The target is a DUF1488 domain-containing protein from Methylobacterium.

Target sequence: MAHDGNSLQFDLEEVAPGEFIIAVAWREKKLGSLYLRGDRPYATAFLEAARRRIVLAIAGDGPGDVDGQVRRELIDLSRSLPQPRG

Starting nanobody, numbered sequentially along the chain: QVQLVESGGGVVQTGDSLMLSCTVSGHTSSINNMGWFRQTPRKQREFVAAINLVVDSTIYGNSVKGRFTVSRDNAKNMVYLRMNSLKPEDTAVYFCAVTDTISINGIGPRIFDYWGQGTQVTVSS

Predicted starting complex, target first:
Amino acid sequence: MAHDGNSLQFDLEEVAPGEFIIAVAWREKKLGSLYLRGDRPYATAFLEAARRRIVLAIAGDGPGDVDGQVRRELIDLSRSLPQPRG
Amino acid sequence: QVQLVESGGGVVQTGDSLMLSCTVSGHTSSINNMGWFRQTPRKQREFVAAINLVVDSTIYGNSVKGRFTVSRDNAKNMVYLRMNSLKPEDTAVYFCAVTDTISINGIGPRIFDYWGQGTQVTVSS
């Protein structure tokens, strides 16, 4: 089904002042986590960018390797964004 | 389960160099970042250096930048910390740590899931 993106879950948690963990799960399986520093608006904007990239990657008909797709997109995103003051 | 063992610590003089090693064993296929932290009795655990194992990018703490180098040997599941121009302020227990969390901008100790027992480095003046 082309709608497996609805099975993606993103959880944003501030684990310390200005430190966030975004957990990514597909169905019941945790696929990975992102760590970032910033304020909550920045972390939320990052989450939405990551969601968009991952949904598009999964919709591209790679159902056999969702883990690898998610991991590659998160790594690619980590390379492409400017580093805020930390 | 992931197991970490640091080695290479010891007593050295101001200005000396030292190389620490961290051997990683167990279920290592999902490890994305390896880091080095240090702790003295007076201070909280301080970030020293980290390496992203996928793209080989490195990050250093301000107090060690230019003096320390982190590197890895993927075939041996080892990560190294080469410490040059050592100062008495570098005296600490050094910990290796790993995580499957991908760091976007910066590194904190809260993201690391597995830690070694530590190795003592003492720098005499």

All structures and binding outcomes here come from computed predictions, not measurements.

The first design changed the binder's V to D at position 55 and I to V at position 104, and predicted affinity increased. In CDR2, V55 had rested against the target's R79, whereas the negatively charged D55 formed a salt bridge with it. In CDR3, the smaller V104 gave up packing on the target's Y35 but kept its backbone hydrogen bonds and its place against L34, L36, F46 and S78. The charge pairing is a plausible source of the gain, though neither substitution was tested alone. This became the current lead.

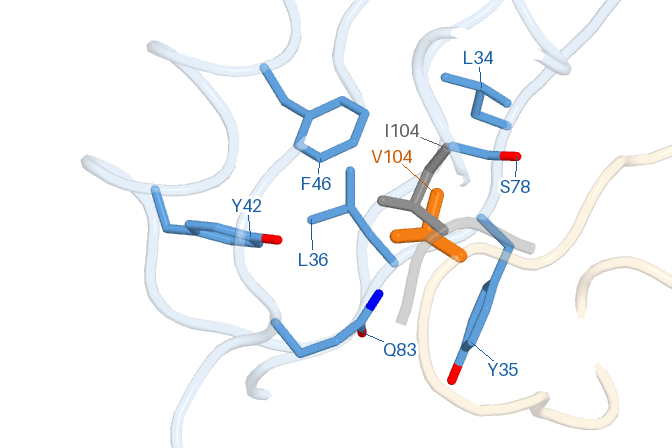
I to V at position 104 near the target's L34, Y35, L36 and F46, with the old side chain gray, the new one orange and target residues blue. In every panel, a dashed line is a polar contact in that particular model; some don't hold up in repeat predictions, and the text doesn't count them.

Substituting D to S at position 100 and G to I at position 106 lowered predicted affinity, and no reliable binding arrangement emerged. The binder's D100 had formed a salt bridge with the target's K30, which serine cannot do. G106 had only grazed the target's Y35 and R37, but its flexibility may have helped the loop turn.

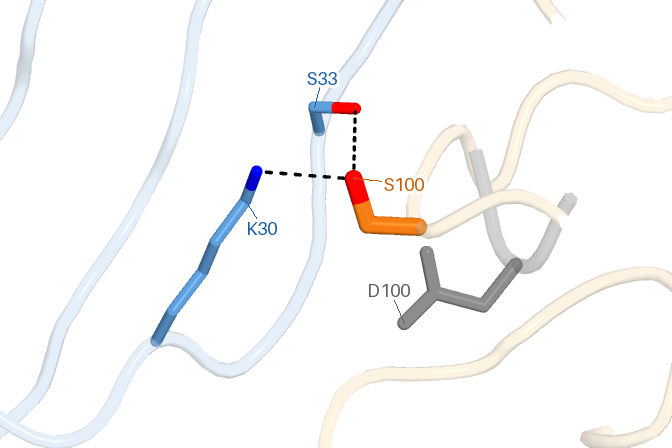
D to S at position 100, with the target's K30 and S33.

The next design, N to I at position 33 with I to L at position 102, was superior by the score. Binder position 33 had no lasting target contact either way. Like the isoleucine before it, L102 made backbone hydrogen bonds to the target's strand at S33 and Y35 and packed against L34 and the helix residues L74 and I75. The binder shifted, and its V104 left the target's S78. Leucine may fit this hydrophobic patch better, but the contacts alone did not explain the gain. Both substitutions were carried into the new lead.

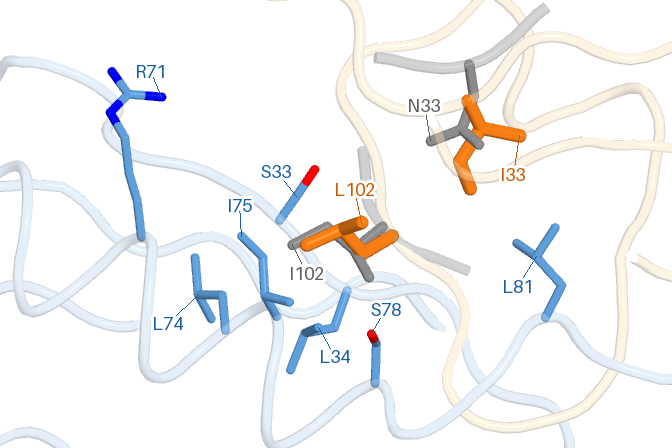
I to L at position 102 and N to I at position 33, with target residues including L34, L74 and I75.

Predicted affinity fell sharply with L to Y at position 102 and I to T at position 107. The complex could no longer be modelled with confidence. The binder's I107 had only brushed the target's Y35 and R37, while L102 had been tucked between strand and helix. A tyrosine ring may be too bulky there, though the threonine could also have contributed.

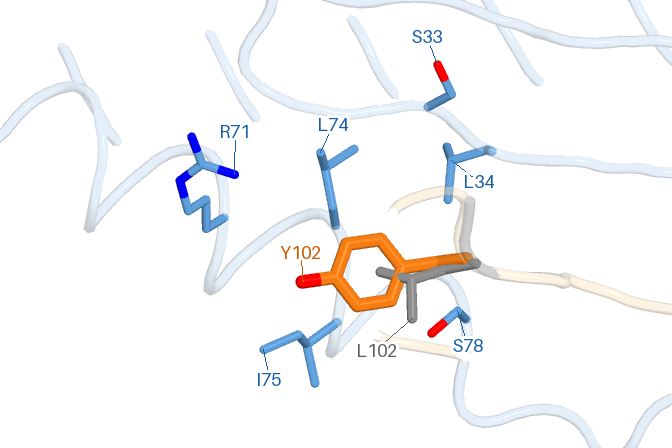
L to Y at position 102, with the target's S33, L34, L74 and I75.

Combining V to L at position 54 with I to Y at position 111 was predicted to be deleterious. The binder's V54 had leaned on the target's I75, and its I111 on the target's Y35. Neither larger replacement held a steady contact, so the added bulk apparently cost packing at both sites.

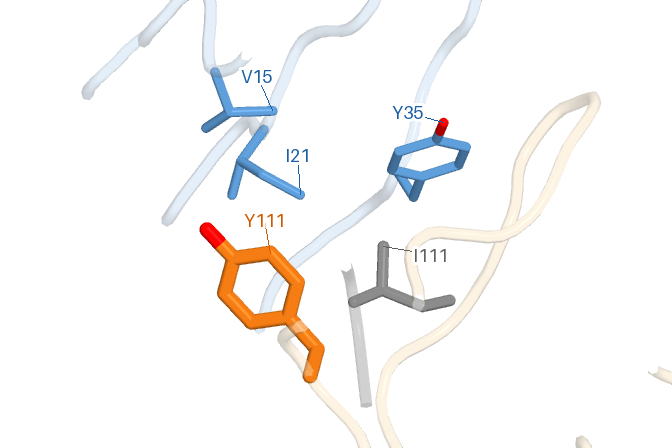
I to Y at position 111, with the target's V15, I21 and Y35.

With S to Y at position 57 and I to M at position 59, predicted affinity was essentially unchanged. The binder's I59 had packed against the target's Q83, and M59 did not. Y57 just reached Q83, where serine had made no regular contact. This edge of the interface seemed tolerant, and the current lead stayed.

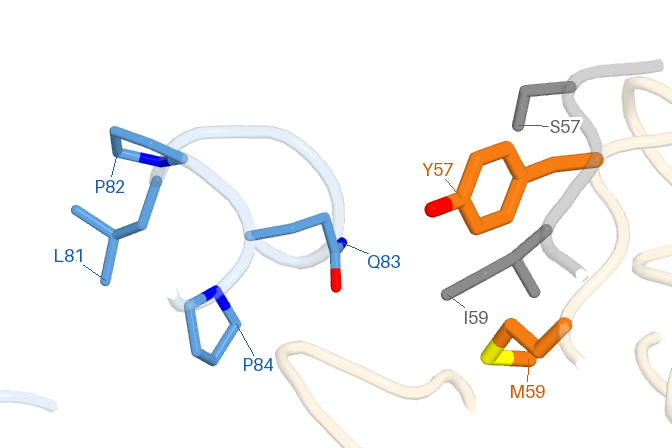
S to Y at position 57 and I to M at position 59, with the target's L81, P82, Q83 and P84.

A design with N to Q at position 105 and P to G at position 109 was far inferior by the score, and its placement on the target was uncertain. The binder's N105 had lain against the target's L36 and R37 and hydrogen bonded to the R37 backbone. Glutamine's extra carbon may have put the amide out of position. P109 had no stable target contact, but replacing a rigid proline with glycine could have loosened the loop.

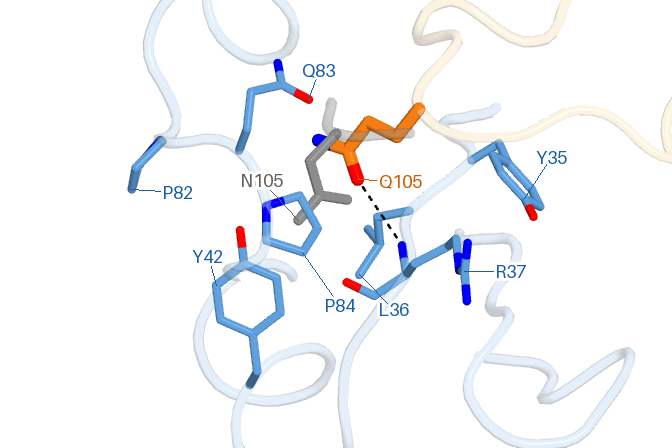
N to Q at position 105, with target residues including L36, R37 and Y42.

Changing I to V at position 33 and I to V at position 111 was predicted to be neutral. Binder position 33 still made no consistent contact, and V111 packed on the target's Y35 as isoleucine had. A slightly smaller aliphatic side chain seemed sufficient there, but the pair was not kept.

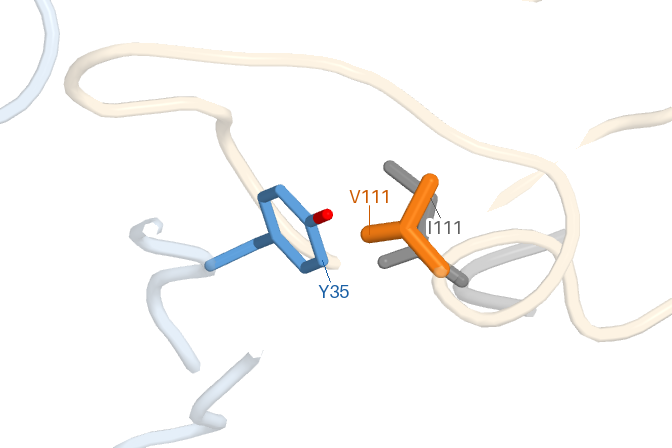
I to V at position 111, with the target's Y35.

After S to I at position 103 and I to M at position 111, predicted affinity rose substantially. The binder's S103 had only skimmed the target's Y35 and S78. I103 packed against Q83 in a target loop and made a backbone hydrogen bond to it, while M111 preserved the packing on Y35. The new grip on Q83 is an attractive explanation, although methionine's flexible chain may also have fitted the tyrosine ring better. This design took over as the current lead.

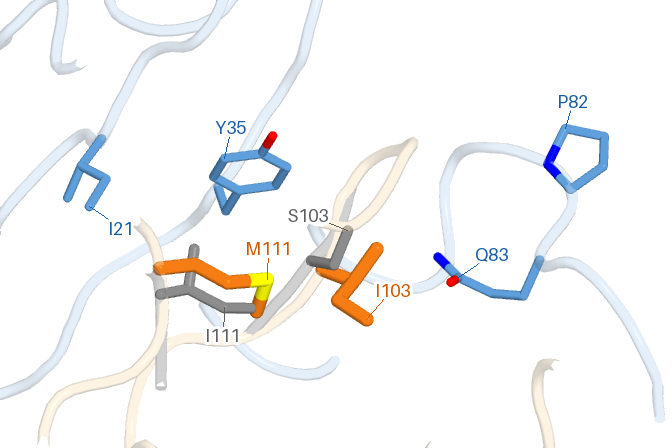
S to I at position 103 and I to M at position 111, with the target's I21, Y35, P82 and Q83.

Pairing V to Y at position 54 with L to G at position 102 decreased predicted affinity. Binder position 54 was by now only lightly in touch with the target, and tyrosine merely grazed I75. G102 retained the backbone hydrogen bonds but had no side chain to cover the target's L34, L74 and I75. The binder's I103 picked up the target's L81 but lost its hydrogen bond to Q83. Strand pairing alone seemed unable to make up for the missing packing.

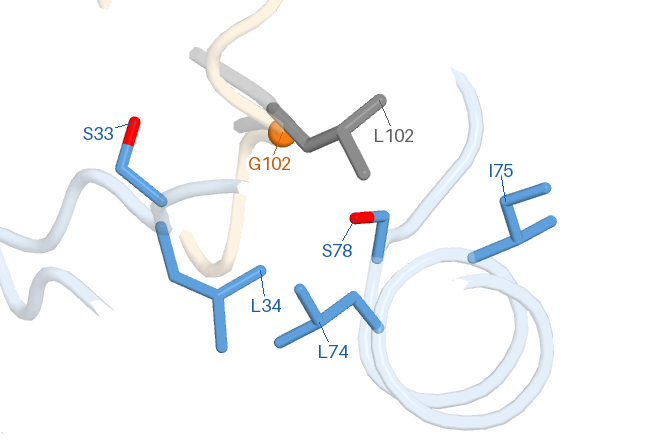
L to G at position 102, with the target's S33, L34, L74 and I75.

Introducing N to F at position 32 and G to I at position 108 was predicted to be strongly deleterious, and left no dependable model of the complex. The binder's N32 had no persistent contact in the current lead, and G108 lay just within reach of the target's E19, Y35 and R37. A branched side chain at 108 might crowd those residues or strain the loop, but the phenylalanine's effect could not be separated.

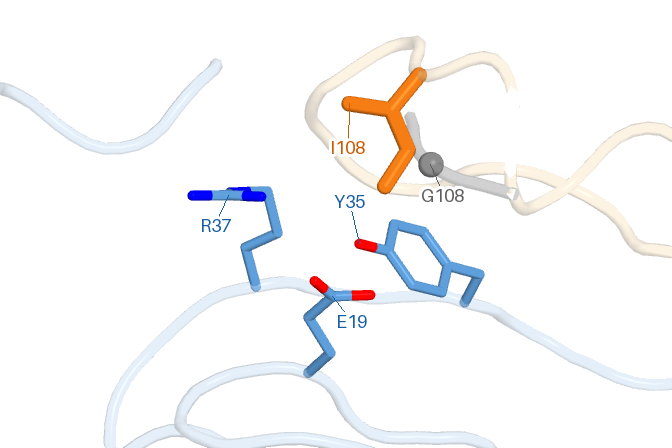
G to I at position 108, with the target's E19, Y35 and R37.

For S to G at position 30 with L to N at position 102, predicted affinity dropped. Binder position 30 had no regular contact before or after. N102 kept the strand pairing and added a hydrogen bond to the target's S33 backbone, but packed only on L74, leaving L34 and I75. The binder's I103 also lost its bond to the target's Q83, and V104 its contact with L81. A polar amide appeared to be a poor exchange for leucine on this nonpolar surface.

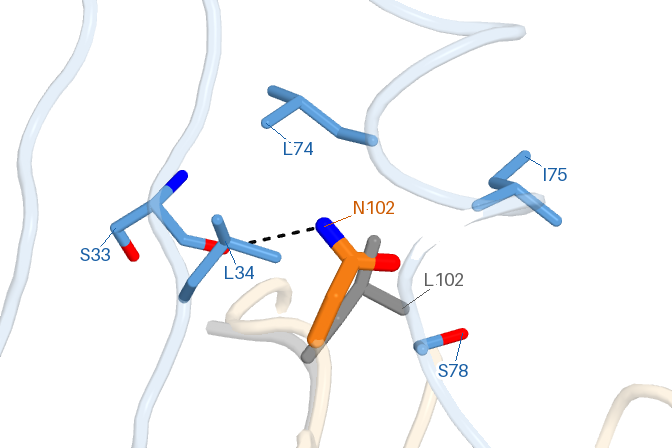
L to N at position 102, with the target's S33, L34, L74 and I75.

V to I at position 54 together with L to P at position 102 produced a large decrease in predicted affinity. I54 lost valine's faint contacts with the target's I75 and R79. P102 still packed on the target's L34 and I75 and paired with Y35, but lost L74 and the backbone bond to S33. Proline has no backbone NH to donate, which probably weakened the strand pairing. The bond from the binder's I103 to the target's Q83 disappeared as well.

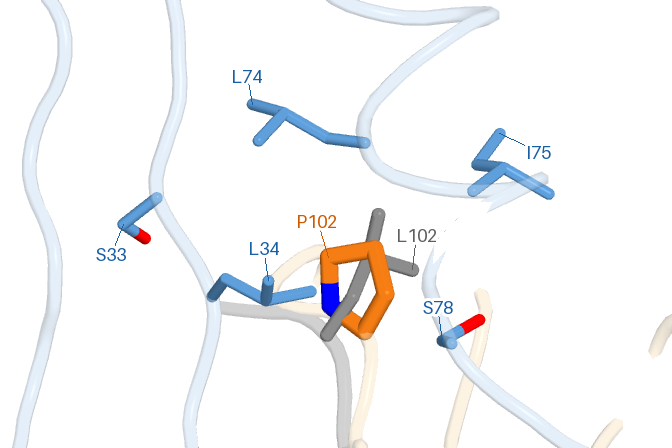
L to P at position 102, with the target's S33, L34, L74 and I75.

The design with D to Y at position 100 and L to M at position 102 was inferior by the score. The binder's D100 was only marginally touching the target's K30 and S33 in this lead, and tyrosine found no steady partner. M102 reproduced leucine's contacts and also reached the target's S78, yet the binder's I103 lost its hydrogen bond to Q83. Either the lost negative charge or a subtle change in loop fit could have been responsible.

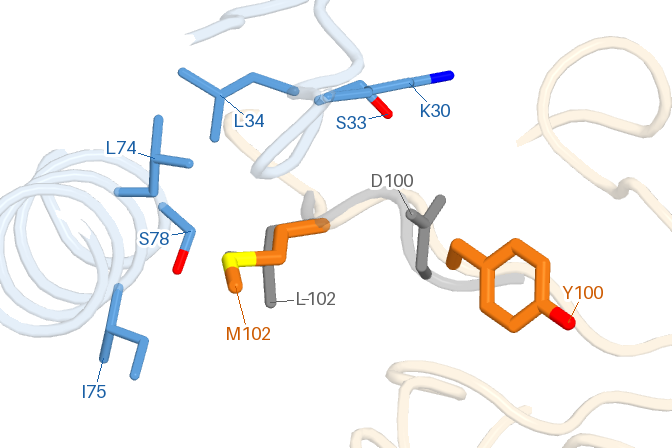
D to Y at position 100 and L to M at position 102, with target residues including K30, L34, L74 and S78.

Substituting T to F at position 101 and I to V at position 107 sent predicted affinity steeply down. The binder's T101 had hydrogen bonded to the target's S33 and packed along S33, L34 and Y35. F101, with no hydroxyl, lost that bond and the L34 contact, though it reached I21. V107 lacked the backbone hydrogen bond that I107 had made to the target's R37. The binder's R110 traded its bond to the target's V15 backbone for a salt bridge with E19, while I103 lost its bond to Q83 and V104 left L81. Such scattered changes suggest that the whole loop sat differently.

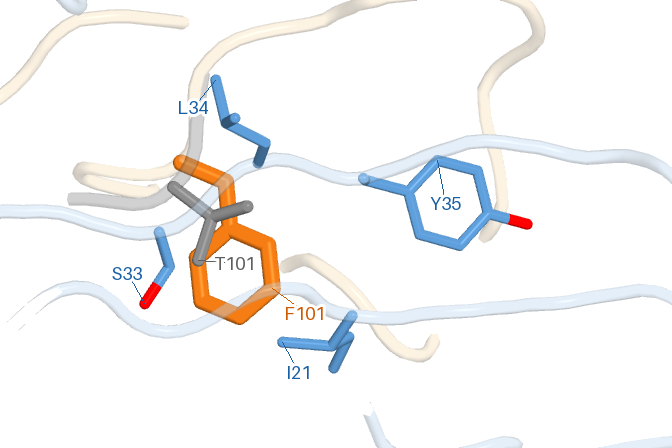
T to F at position 101, with the target's I21, S33, L34 and Y35.

Predicted affinity decreased markedly with D to V at position 55 and L to A at position 102. D55 had only a slight contact with the target's R79 in the current lead, and valine packed on it but offered no opposing charge. A102 kept the backbone pairing while losing the target's L34, L74 and I75, and the binder's I103 again lost its bond to Q83. Alanine was probably too short for the patch. Since the glycine design fell less, the accompanying substitutions may have mattered too.

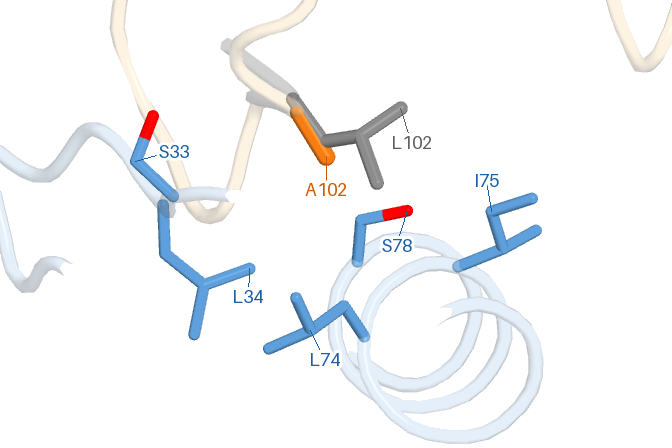
L to A at position 102, with the target's S33, L34, L74 and I75.

A design with L to I at position 102 and M to I at position 111 was predicted to be highly deleterious. I102 had the same partners as leucine, and I111 touched the target's I21 as well as Y35. The losses lay in between, where the binder's I103 lost its bond to the target's Q83, V104 left L81 and N105 left L36. New packing of I103 on Y35 and V104 on S78 apparently did not compensate. Isoleucine branches closer to the backbone than leucine or methionine, which may have altered the loop's fit.

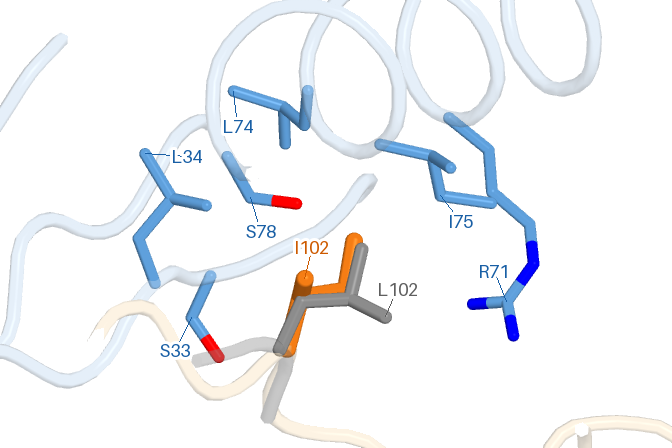
L to I at position 102, with the target's S33, L34, L74 and I75.

The best design overall was the one that introduced I103 and M111, and it also carried I33, D55, L102 and V104. Its interface was modelled with confidence, and its predicted affinity was far above that of the starting nanobody.

Final sequence: QVQLVESGGGVVQTGDSLMLSCTVSGHTSSINIMGWFRQTPRKQREFVAAINLVDDSTIYGNSVKGRFTVSRDNAKNMVYLRMNSLKPEDTAVYFCAVTDTLIVNGIGPRMFDYWGQGTQVTVSS

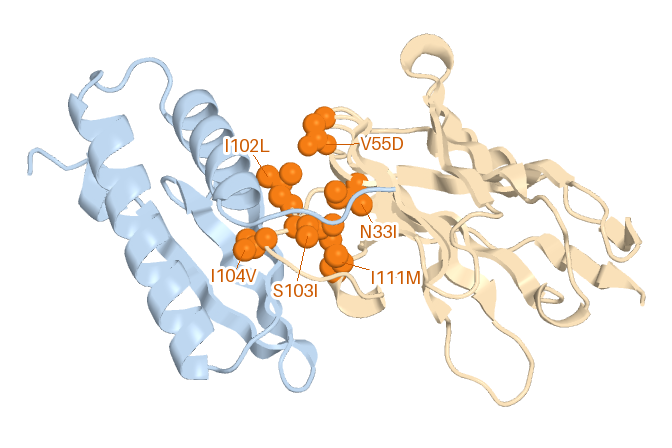
The final complex, with the target pale blue, the binder pale orange and side chains that differ from the start as orange spheres.

For this target, the predictions favor a CDR3 that pairs backbone to backbone with the target's S33 to R37 strand, through binder positions 102 and 104, while covering the hydrophobic surface beside it. They favor leucine at 102 against the target's L34, L74 and I75, and a compact aliphatic residue such as valine at 104 against L34, L36, F46 and L81. Isoleucine at 103 is preferred against the target's Q83, and its backbone hydrogen bond there was lost in many designs with lower predicted affinity. Small polar side chains suit 101 and 105, with threonine bonding to the target's S33 and asparagine to the R37 backbone. Position 111 favors a nonaromatic hydrophobic residue on the target's Y35, with methionine in the best design. Aspartate at 55, near the target's R79, has weaker support.

The predictions argue against tiny, polar or aromatic residues or proline at 102, aromatics at 101 and 111, and replacing D100, P109 or the glycines at 106 and 108. Because the substitutions came in pairs, each of these preferences is an inference rather than an isolated effect.